User: The target is the Mu-like prophage FluMu gp41 family protein.

Target sequence: MTDKTSANEKTVALDTPVVRGKTEITRITVRKPQSGALRGTRLQALMDMDVNAMITVLPRVTEPALTTQEINEMDPADLLSLSVEVITFLLPKSALSAFPTA

Starting minibinder: SESPEERMRRDLREVAEEAVERFSSDEAFAEFLRLLGVNGERIVRLLKEEFGMSDRRLLRVAVRAYVSLASEKYAEEGFDVSEVLEEAVEEALQ

Backbone model:
């Protein structure tokens, strides 16, 4: 399957838009992290929602790429939502299939 | 007849409705996060005690996380799940 773009990214609608001048960012696309996206941090720190880990990783995997200041000021609910998307890309597929779904 | 995309929309909406019932308690969401490898008790406590997140907002995050996980099978099949996911969450929480 050469065209699995949606398997490699998900878009999160923000509860609280990120404001850049006159522009409001209401949706952020999270791309599947490659190993280089974790450089300078630890996977466990990201899974613990460590702000330093988030500041390291999210700019590398978000479109538009989030800045350090935006992450520090972000609504915690939106930050958790983005973190969950990153984490779910990193989980082994066997872990994902074990969750009950309808 | 229902298209494959319409079936996905219906399925994810049903998953979202289940999530609303399942995550009526903080303990249930903390356990879900723990299955993801996250320290769920610490995260839920942080959000409520340090950030003052209402039960309603916490529920929304929980439902979204659960639906996002359920959407992975459709994403692997090549569906664009992002908009459907957000619609399902919004509709279930109305």
């Amino acid at each position: 399957m050469t065209d699995k773009t949606s398997a490699n990214e998900k878009t999160v609608a923000l509860d609280t838009p990120v404001v850049r001048g006159k522009t409001e960012i209401t949706r952020i696309t999270v791309r599947k992290p490659q190993s280089g996206a974790l450089r300078g941090t630890r996977l466990q720190a990201l899974m613990d929602m460590d702000v330093n880990a988030m500041i390291t990783v999210l700019p590398r995997v978000t479109e538009p790429a989030l800045t350090t200041q935006e992450i520090n000021e972000m609504d915690p609910a939106d930050l958790l939502s983005l973190s969950v998307e990153v984490i779910t890309f990193l989980l082994p597929k066997s872990a994902l299939s074990a969750f009950p779904t309808a | 007849s229902e298209s494959p995309e319409e079936r996905m929309r219906r399925d994810l909406r049903e998953v979202a409705e289940e999530a609303v019932e399942r995550f009526s308690s903080d303990e249930a969401f903390a356990e879900f996060l723990r299955l993801l490898g996250v320290n769920g008790e610490r995260i839920v406590r942080l959000l409520k005690e340090e950030f003052g997140m209402s039960d309603r907002r916490l529920l929304r995050v929980a439902v979204r996380a659960y639906v996002s996980l359920a959407s992975e099978k459709y994403a692997e099949e090549g569906f664009d799940v992002s908009e459907v996911l957000e619609e399902a969450v919004e509709e279930a929480l109305q």

All structures and binding changes here are computed predictions, not laboratory measurements.

Give me a call on the binder mutation K73E: keep, cut, or indifferent?

Advisor: Cut; predicted binding worsens. Lys73, on binder helix 4, only grazes the target's Thr101 and Ala102, and Glu73 holds no lasting contact. The binder's Tyr66 also loses its hydrogen bond to the target's Pro100 backbone, so an acid here may unsettle the target's tail.

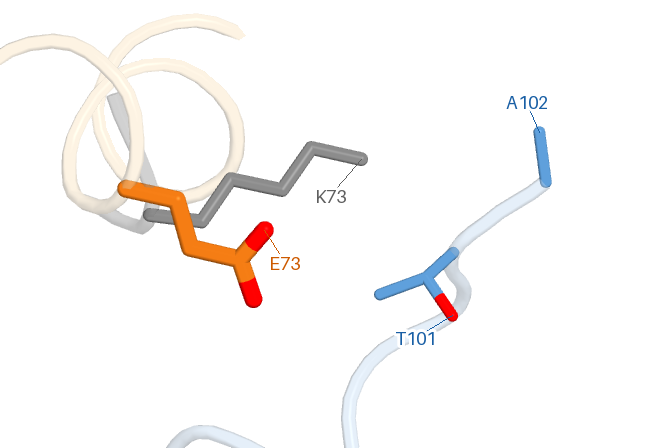
K73E beside target Thr101 and Ala102, with the old side chain gray, the new one orange and target residues blue. Dashes in these pictures mark polar contacts in a single prediction; the discussion ignores those that don't recur across predictions.

User: Claim: the I43V candidate and the baseline, our best design so far, bind about equally. True or false?

Advisor: True, as modelled. On helix 3, Ile43 rests against the target's Asp48, Met49 and Leu80. The smaller valine keeps both hydrophobic partners, which apparently suffices. The baseline stays unchanged.

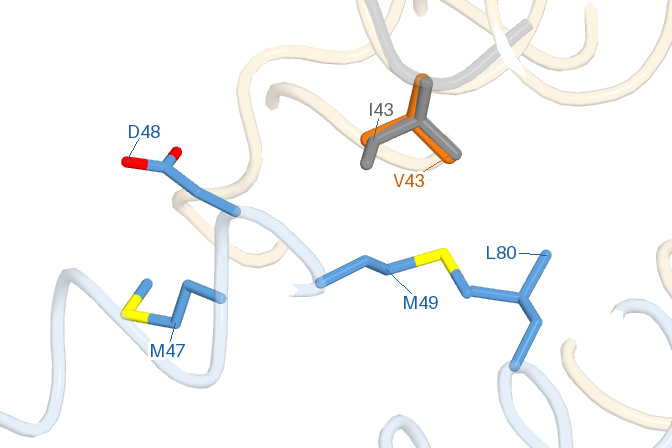
I43V with target Met47, Asp48, Met49 and Leu80.

User: Does binding survive Y66W intact?

Advisor: Yes, it is predicted to hold. On helix 4, Tyr66 hydrogen-bonds to the backbone of target Pro100, whereas tryptophan lies against that proline. Packing may compensate for the lost bond, but without a gain Tyr66 stays.

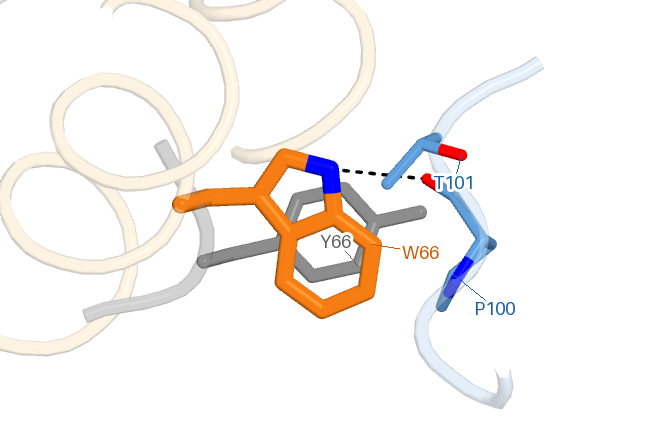
Y66W near target Pro100 and Thr101.

User: Tell me if E72Q compromises binding.

Advisor: It doesn't; it strengthens predicted binding. Glu72, on helix 4, forms a salt bridge with target Lys10 but sits near the target's negative Glu85. Neutral glutamine hydrogen-bonds to Lys10 and to the target's Ala7 backbone, probably preserving useful contact while easing repulsion. E72Q joins the baseline.

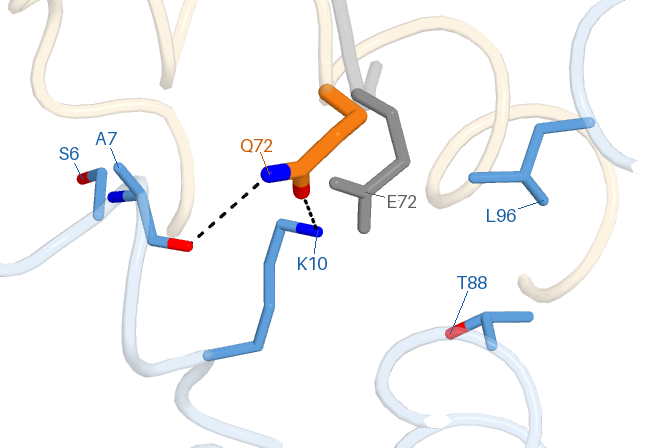
E72Q among target Ser6, Ala7, Lys10, Thr88 and Leu96.

User: For binding, is the F29L candidate an upgrade or a downgrade?

Advisor: A predicted downgrade. Phe29, on helix 2, brushes target Leu80, while leucine has no consistent partner. So faint a contact explains little, though the ring might also support the binder's own fold.

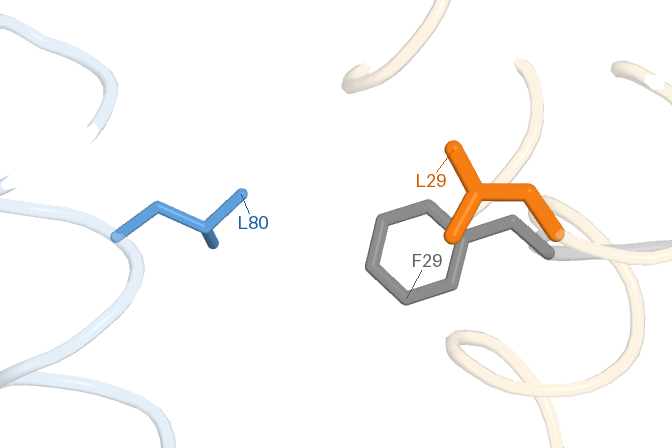
F29L near target Leu80.

User: What's your call on R60M: keep, cut, or indifferent?

Advisor: Cut; modelled binding weakens. Both side chains at this helix 4 position only skim target Asp15, but methionine cannot complement its charge. The binder's Ser82 and Glu86 also lose hydrogen bonds to the target backbone at Thr11 and Ala13, suggesting a looser hold on that strand.

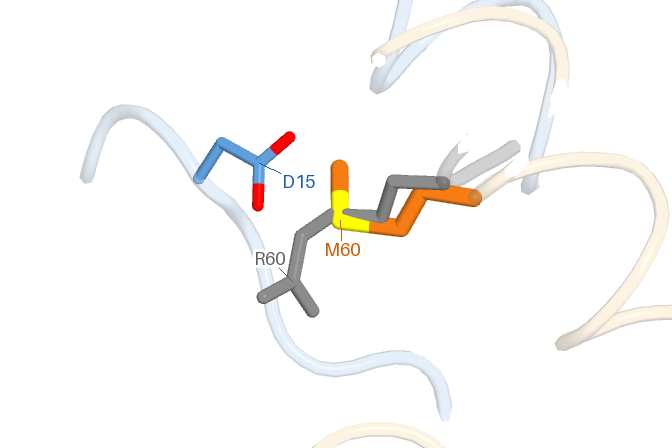
R60M beside target Asp15.

User: Claim: the S82H candidate binds about as well as the baseline. True or false?

Advisor: False; it is expected to bind worse. Ser82, on helix 5, nestles against target Thr11 and hydrogen-bonds to its backbone. Histidine loses that bond and leans on target Lys10 instead. A small hydroxyl seems to fit this strand better than a ring.

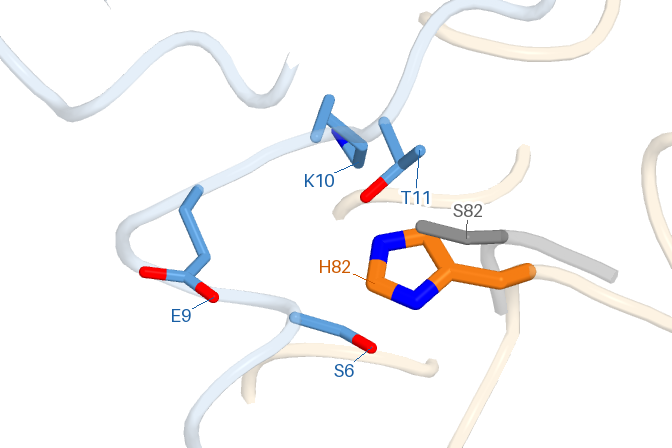
S82H with target Ser6, Glu9, Lys10 and Thr11.

User: Does binding come through F79N intact?

Advisor: Yes, intact in the prediction. This binder loop residue hydrogen-bonds to target Ser6 through its backbone both before and after, which is probably why the side chain matters little. The baseline keeps Phe79.

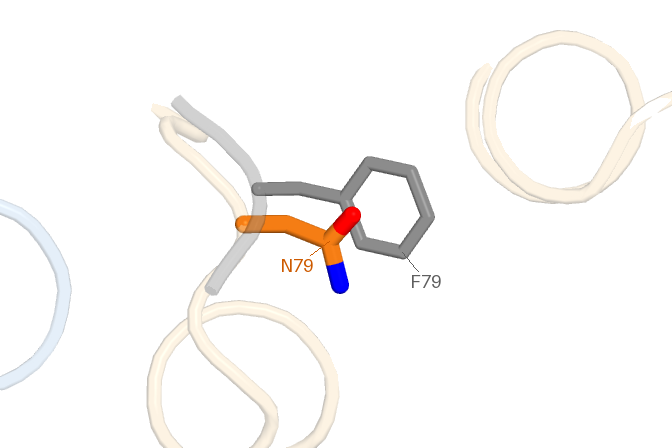
F79N, with no target residue close enough to draw.

User: Tell me whether R64L compromises binding.

Advisor: Yes, predicted binding suffers badly. Arg64, on helix 4, hydrogen-bonds to the target's Thr11 backbone and lies against its Val12. Leucine cannot make that bond and only grazes target Val12, Ser81 and Glu85. The binder's Ser82 and Glu86 lose their strand hydrogen bonds too, suggesting that this position anchors a polar network.

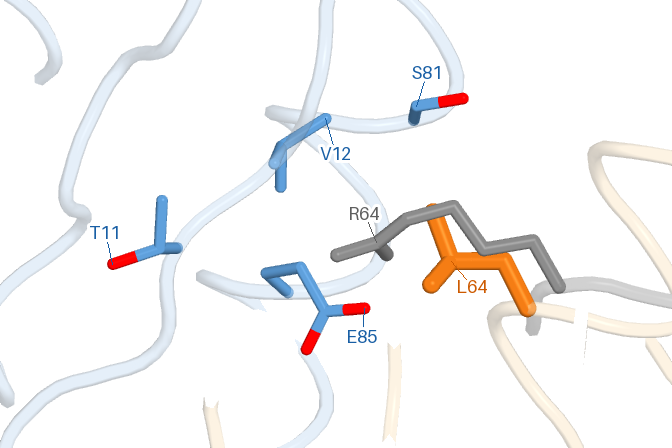
R64L among target Thr11, Val12, Ser81 and Glu85.

User: Is A75T an upgrade or a downgrade?

Advisor: A downgrade, as computed. Ala75, on helix 4, touches target Ser6; threonine meets target Ala7 instead, and the binder's Leu69 parts from target Leu96. Threonine branches close to the backbone, which may sit poorly in this helix.

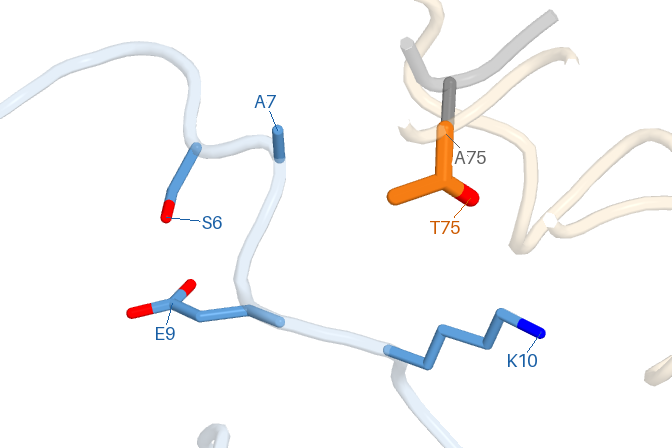
A75T with target Ser6, Ala7, Glu9 and Lys10.

User: And A75M: keep, cut, or indifferent?

Advisor: Indifferent; predicted binding is flat, so Ala75 stays. Methionine trades the target's Ser6 for its Ala7, Lys10 and Phe89, while binder Phe79 loses its bond to Ser6. The gains and losses may cancel, and size alone seems not to explain threonine's result.

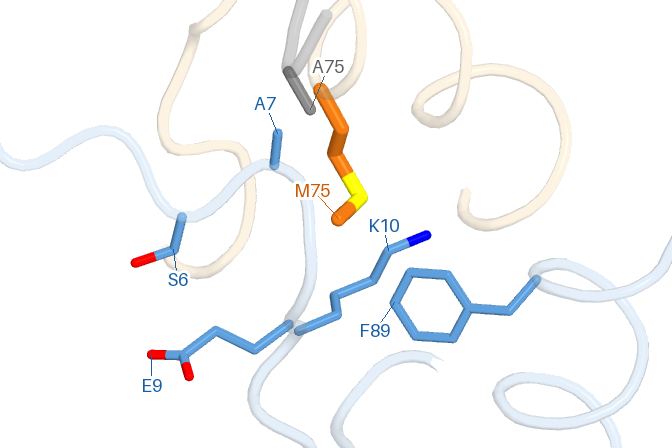
A75M with target Ser6, Ala7, Glu9, Lys10 and Phe89.

User: Claim: the R57E candidate and the baseline bind about equally. True or false?

Advisor: False; it is predicted to bind worse. Arg57, on helix 4, forms salt bridges with the target's Asp15 and Asp75. Glutamate forfeits both and puts a negative charge beside Asp75, so this acidic patch likely needs a positive partner.

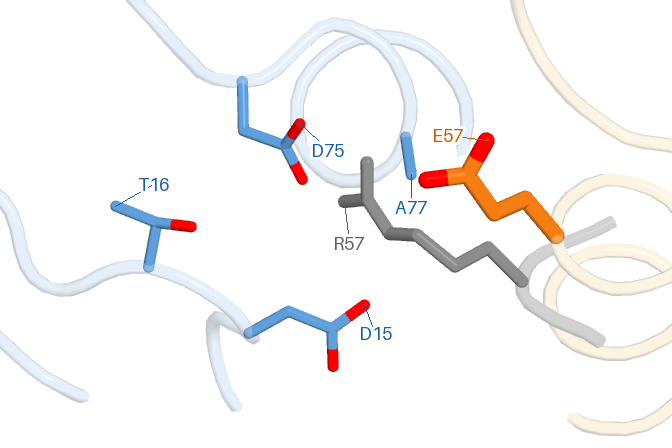
R57E near target Asp15, Thr16, Asp75 and Ala77.

User: Does binding survive V61I intact?

Advisor: No, it weakens in the prediction. Either residue, on helix 4, sits against target Ala77 and Leu80, yet with isoleucine the binder's Val81, Ser82 and Glu86 lose contacts along the target strand. The added bulk may nudge the binder out of alignment.

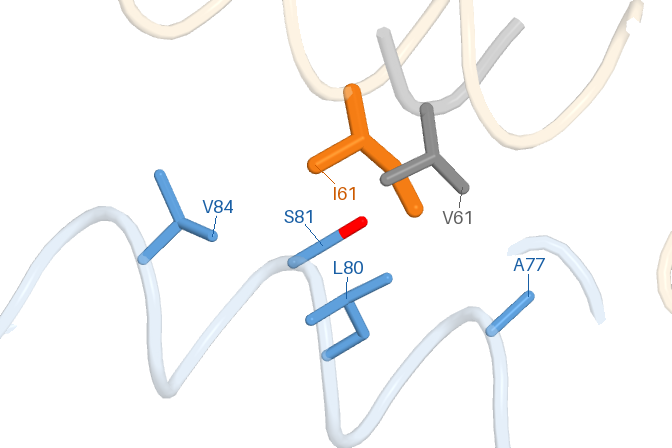
V61I against target Ala77, Leu80, Ser81 and Val84.

User: Tell me if V38M compromises binding.

Advisor: It doesn't; modelled binding improves. In this binder loop, both residues touch the target's hydrophobic Met47, Met49 and Ile87. Elsewhere, binder Leu36 gains target Val84, binder Leu69 gains target Thr88, and binder Lys73 hydrogen-bonds to the target's Ala102 backbone. The longer, flexible methionine may let the surfaces settle together better. The baseline now carries E72Q and V38M.

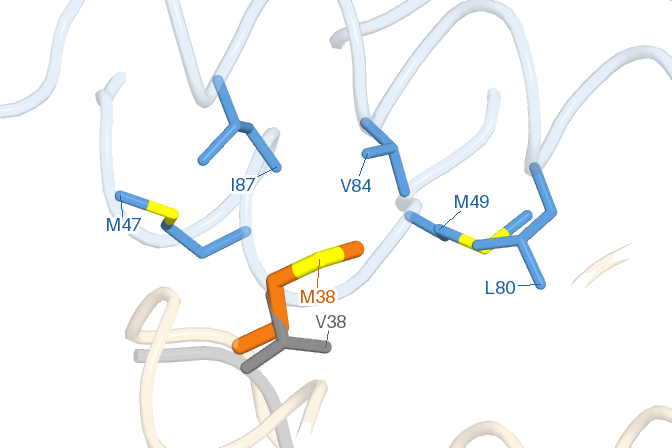
V38M among target Met47, Met49, Leu80, Val84 and Ile87.

User: Is the E86N candidate an upgrade or a downgrade?

Advisor: Neither; a predicted sideways move. Glu86, on helix 5, rests on target Ala13, while asparagine only skims the target's Thr11, Ala13 and Arg27. A salt bridge gained between binder Arg60 and target Asp15 may compensate. Glu86 stays.

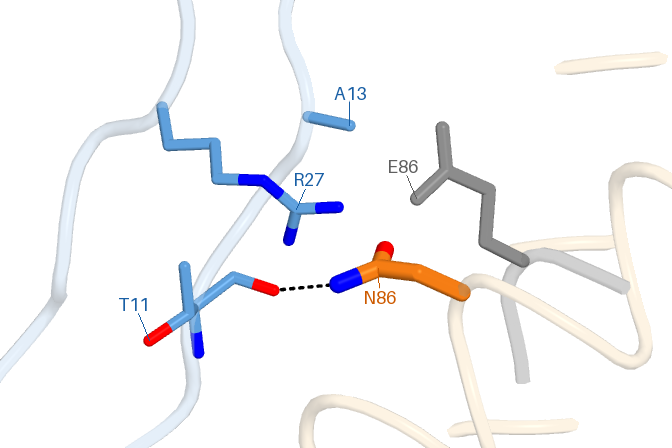
E86N near target Thr11, Ala13 and Arg27.

User: Give me a call on R42E: keep, cut, or indifferent?

Advisor: Indifferent; computed binding is level. Arg42, on helix 3, hydrogen-bonds to the target's Asp48 backbone, and glutamate finds no stable partner. That bond appears dispensable, but the mutation is not carried forward.

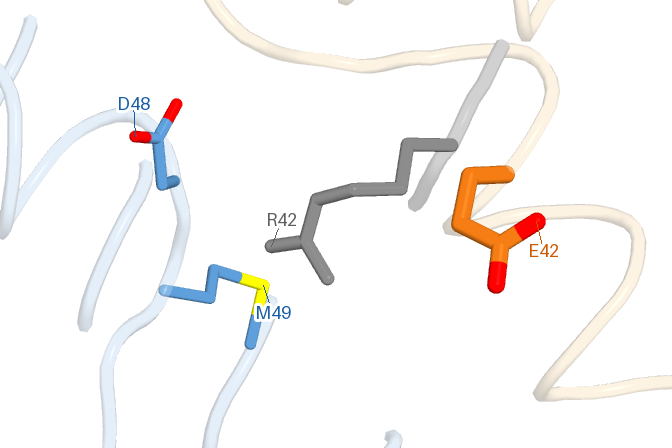
R42E beside target Asp48 and Met49.

User: Claim: the F32A candidate roughly matches the baseline. True or false?

Advisor: False; it is predicted to bind far worse. Phe32, on helix 2, presses against target Phe99. Alanine still touches that ring but offers much less surface, and binder Leu36 loses target Val84. The mutation probably hollows out a hydrophobic cluster.

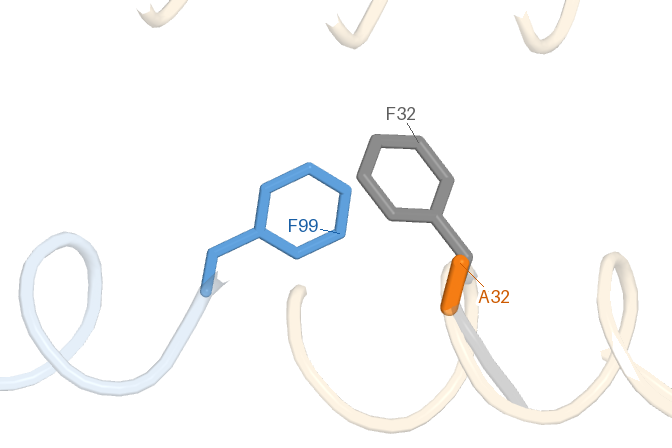
F32A beside target Phe99.

User: Does binding survive A70N intact?

Advisor: Yes, it is expected to. Ala70, on helix 4, brushes target Thr101. Asparagine makes fuller contact there, but the binder's Tyr66 and Lys73 lose contacts with the target's Pro100 and Ala102, respectively. It looks like an even trade, and Ala70 stays.

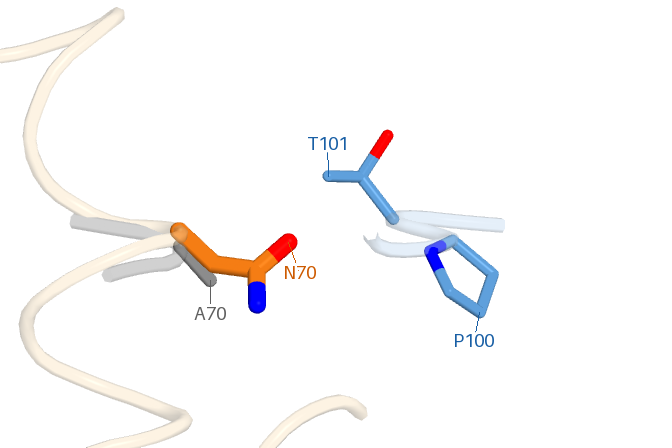
A70N near target Pro100 and Thr101.

User: Tell me if R64K compromises binding.

Advisor: It doesn't; predicted binding strengthens. In this baseline, Arg64 engages the target's Thr11 backbone, Val12 and Glu85. Lysine instead hydrogen-bonds to the target's Ala13 backbone and forms a salt bridge with its Asp15, which also switches from binder Arg57 to Arg60. Given leucine's result, the site seems to favor a positive hydrogen-bond donor, with lysine's reach fitting better. R64K joins the baseline.

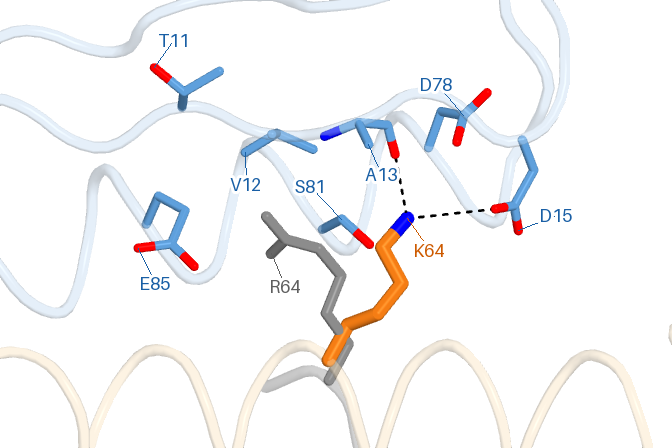
R64K with target residues including Thr11, Val12, Ala13, Asp15 and Glu85.

User: Which design is best overall?

Advisor: The one combining V38M, R64K and E72Q, which is predicted to bind far better than the starting design.

Its sequence: SESPEERMRRDLREVAEEAVERFSSDEAFAEFLRLLGMNGERIVRLLKEEFGMSDRRLLRVAVKAYVSLASQKYAEEGFDVSEVLEEAVEEALQ

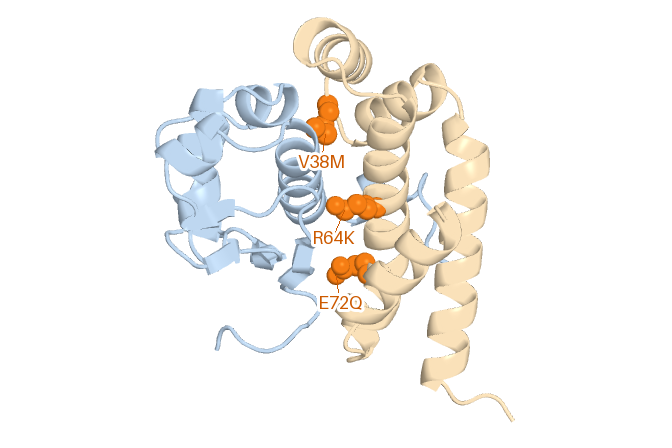
The whole final complex, with the target pale blue, the binder pale orange and the mutated side chains as orange spheres.

User: What does this target want from a binder?

Advisor: The predictions favor well-fitted hydrophobic side chains: a large aromatic at binder position 32 against target Phe99, methionine at 38 against target Met47 and Ile87, and valine at 61 against target Ala77 and Leu80, with binder Phe29 nearby.

They also favor positive residues at binder positions 57, 60 and 64, facing the target's Asp75 and Asp15, and a neutral hydrogen-bonding glutamine at 72 beside target Lys10. Hydrogen bonds to the target strand around Thr11 and Ala13 seem valuable, since several weaker candidates lose them.

The changes most worth avoiding are shrinking binder Phe32 and making position 64 hydrophobic. Acids at binder positions 57, 72 or 73, isoleucine at 61, threonine at 75 and histidine at 82 are also disfavored. Binder positions 42, 43, 66, 70, 79 and 86 tolerate the mutations tried, with no predicted gain.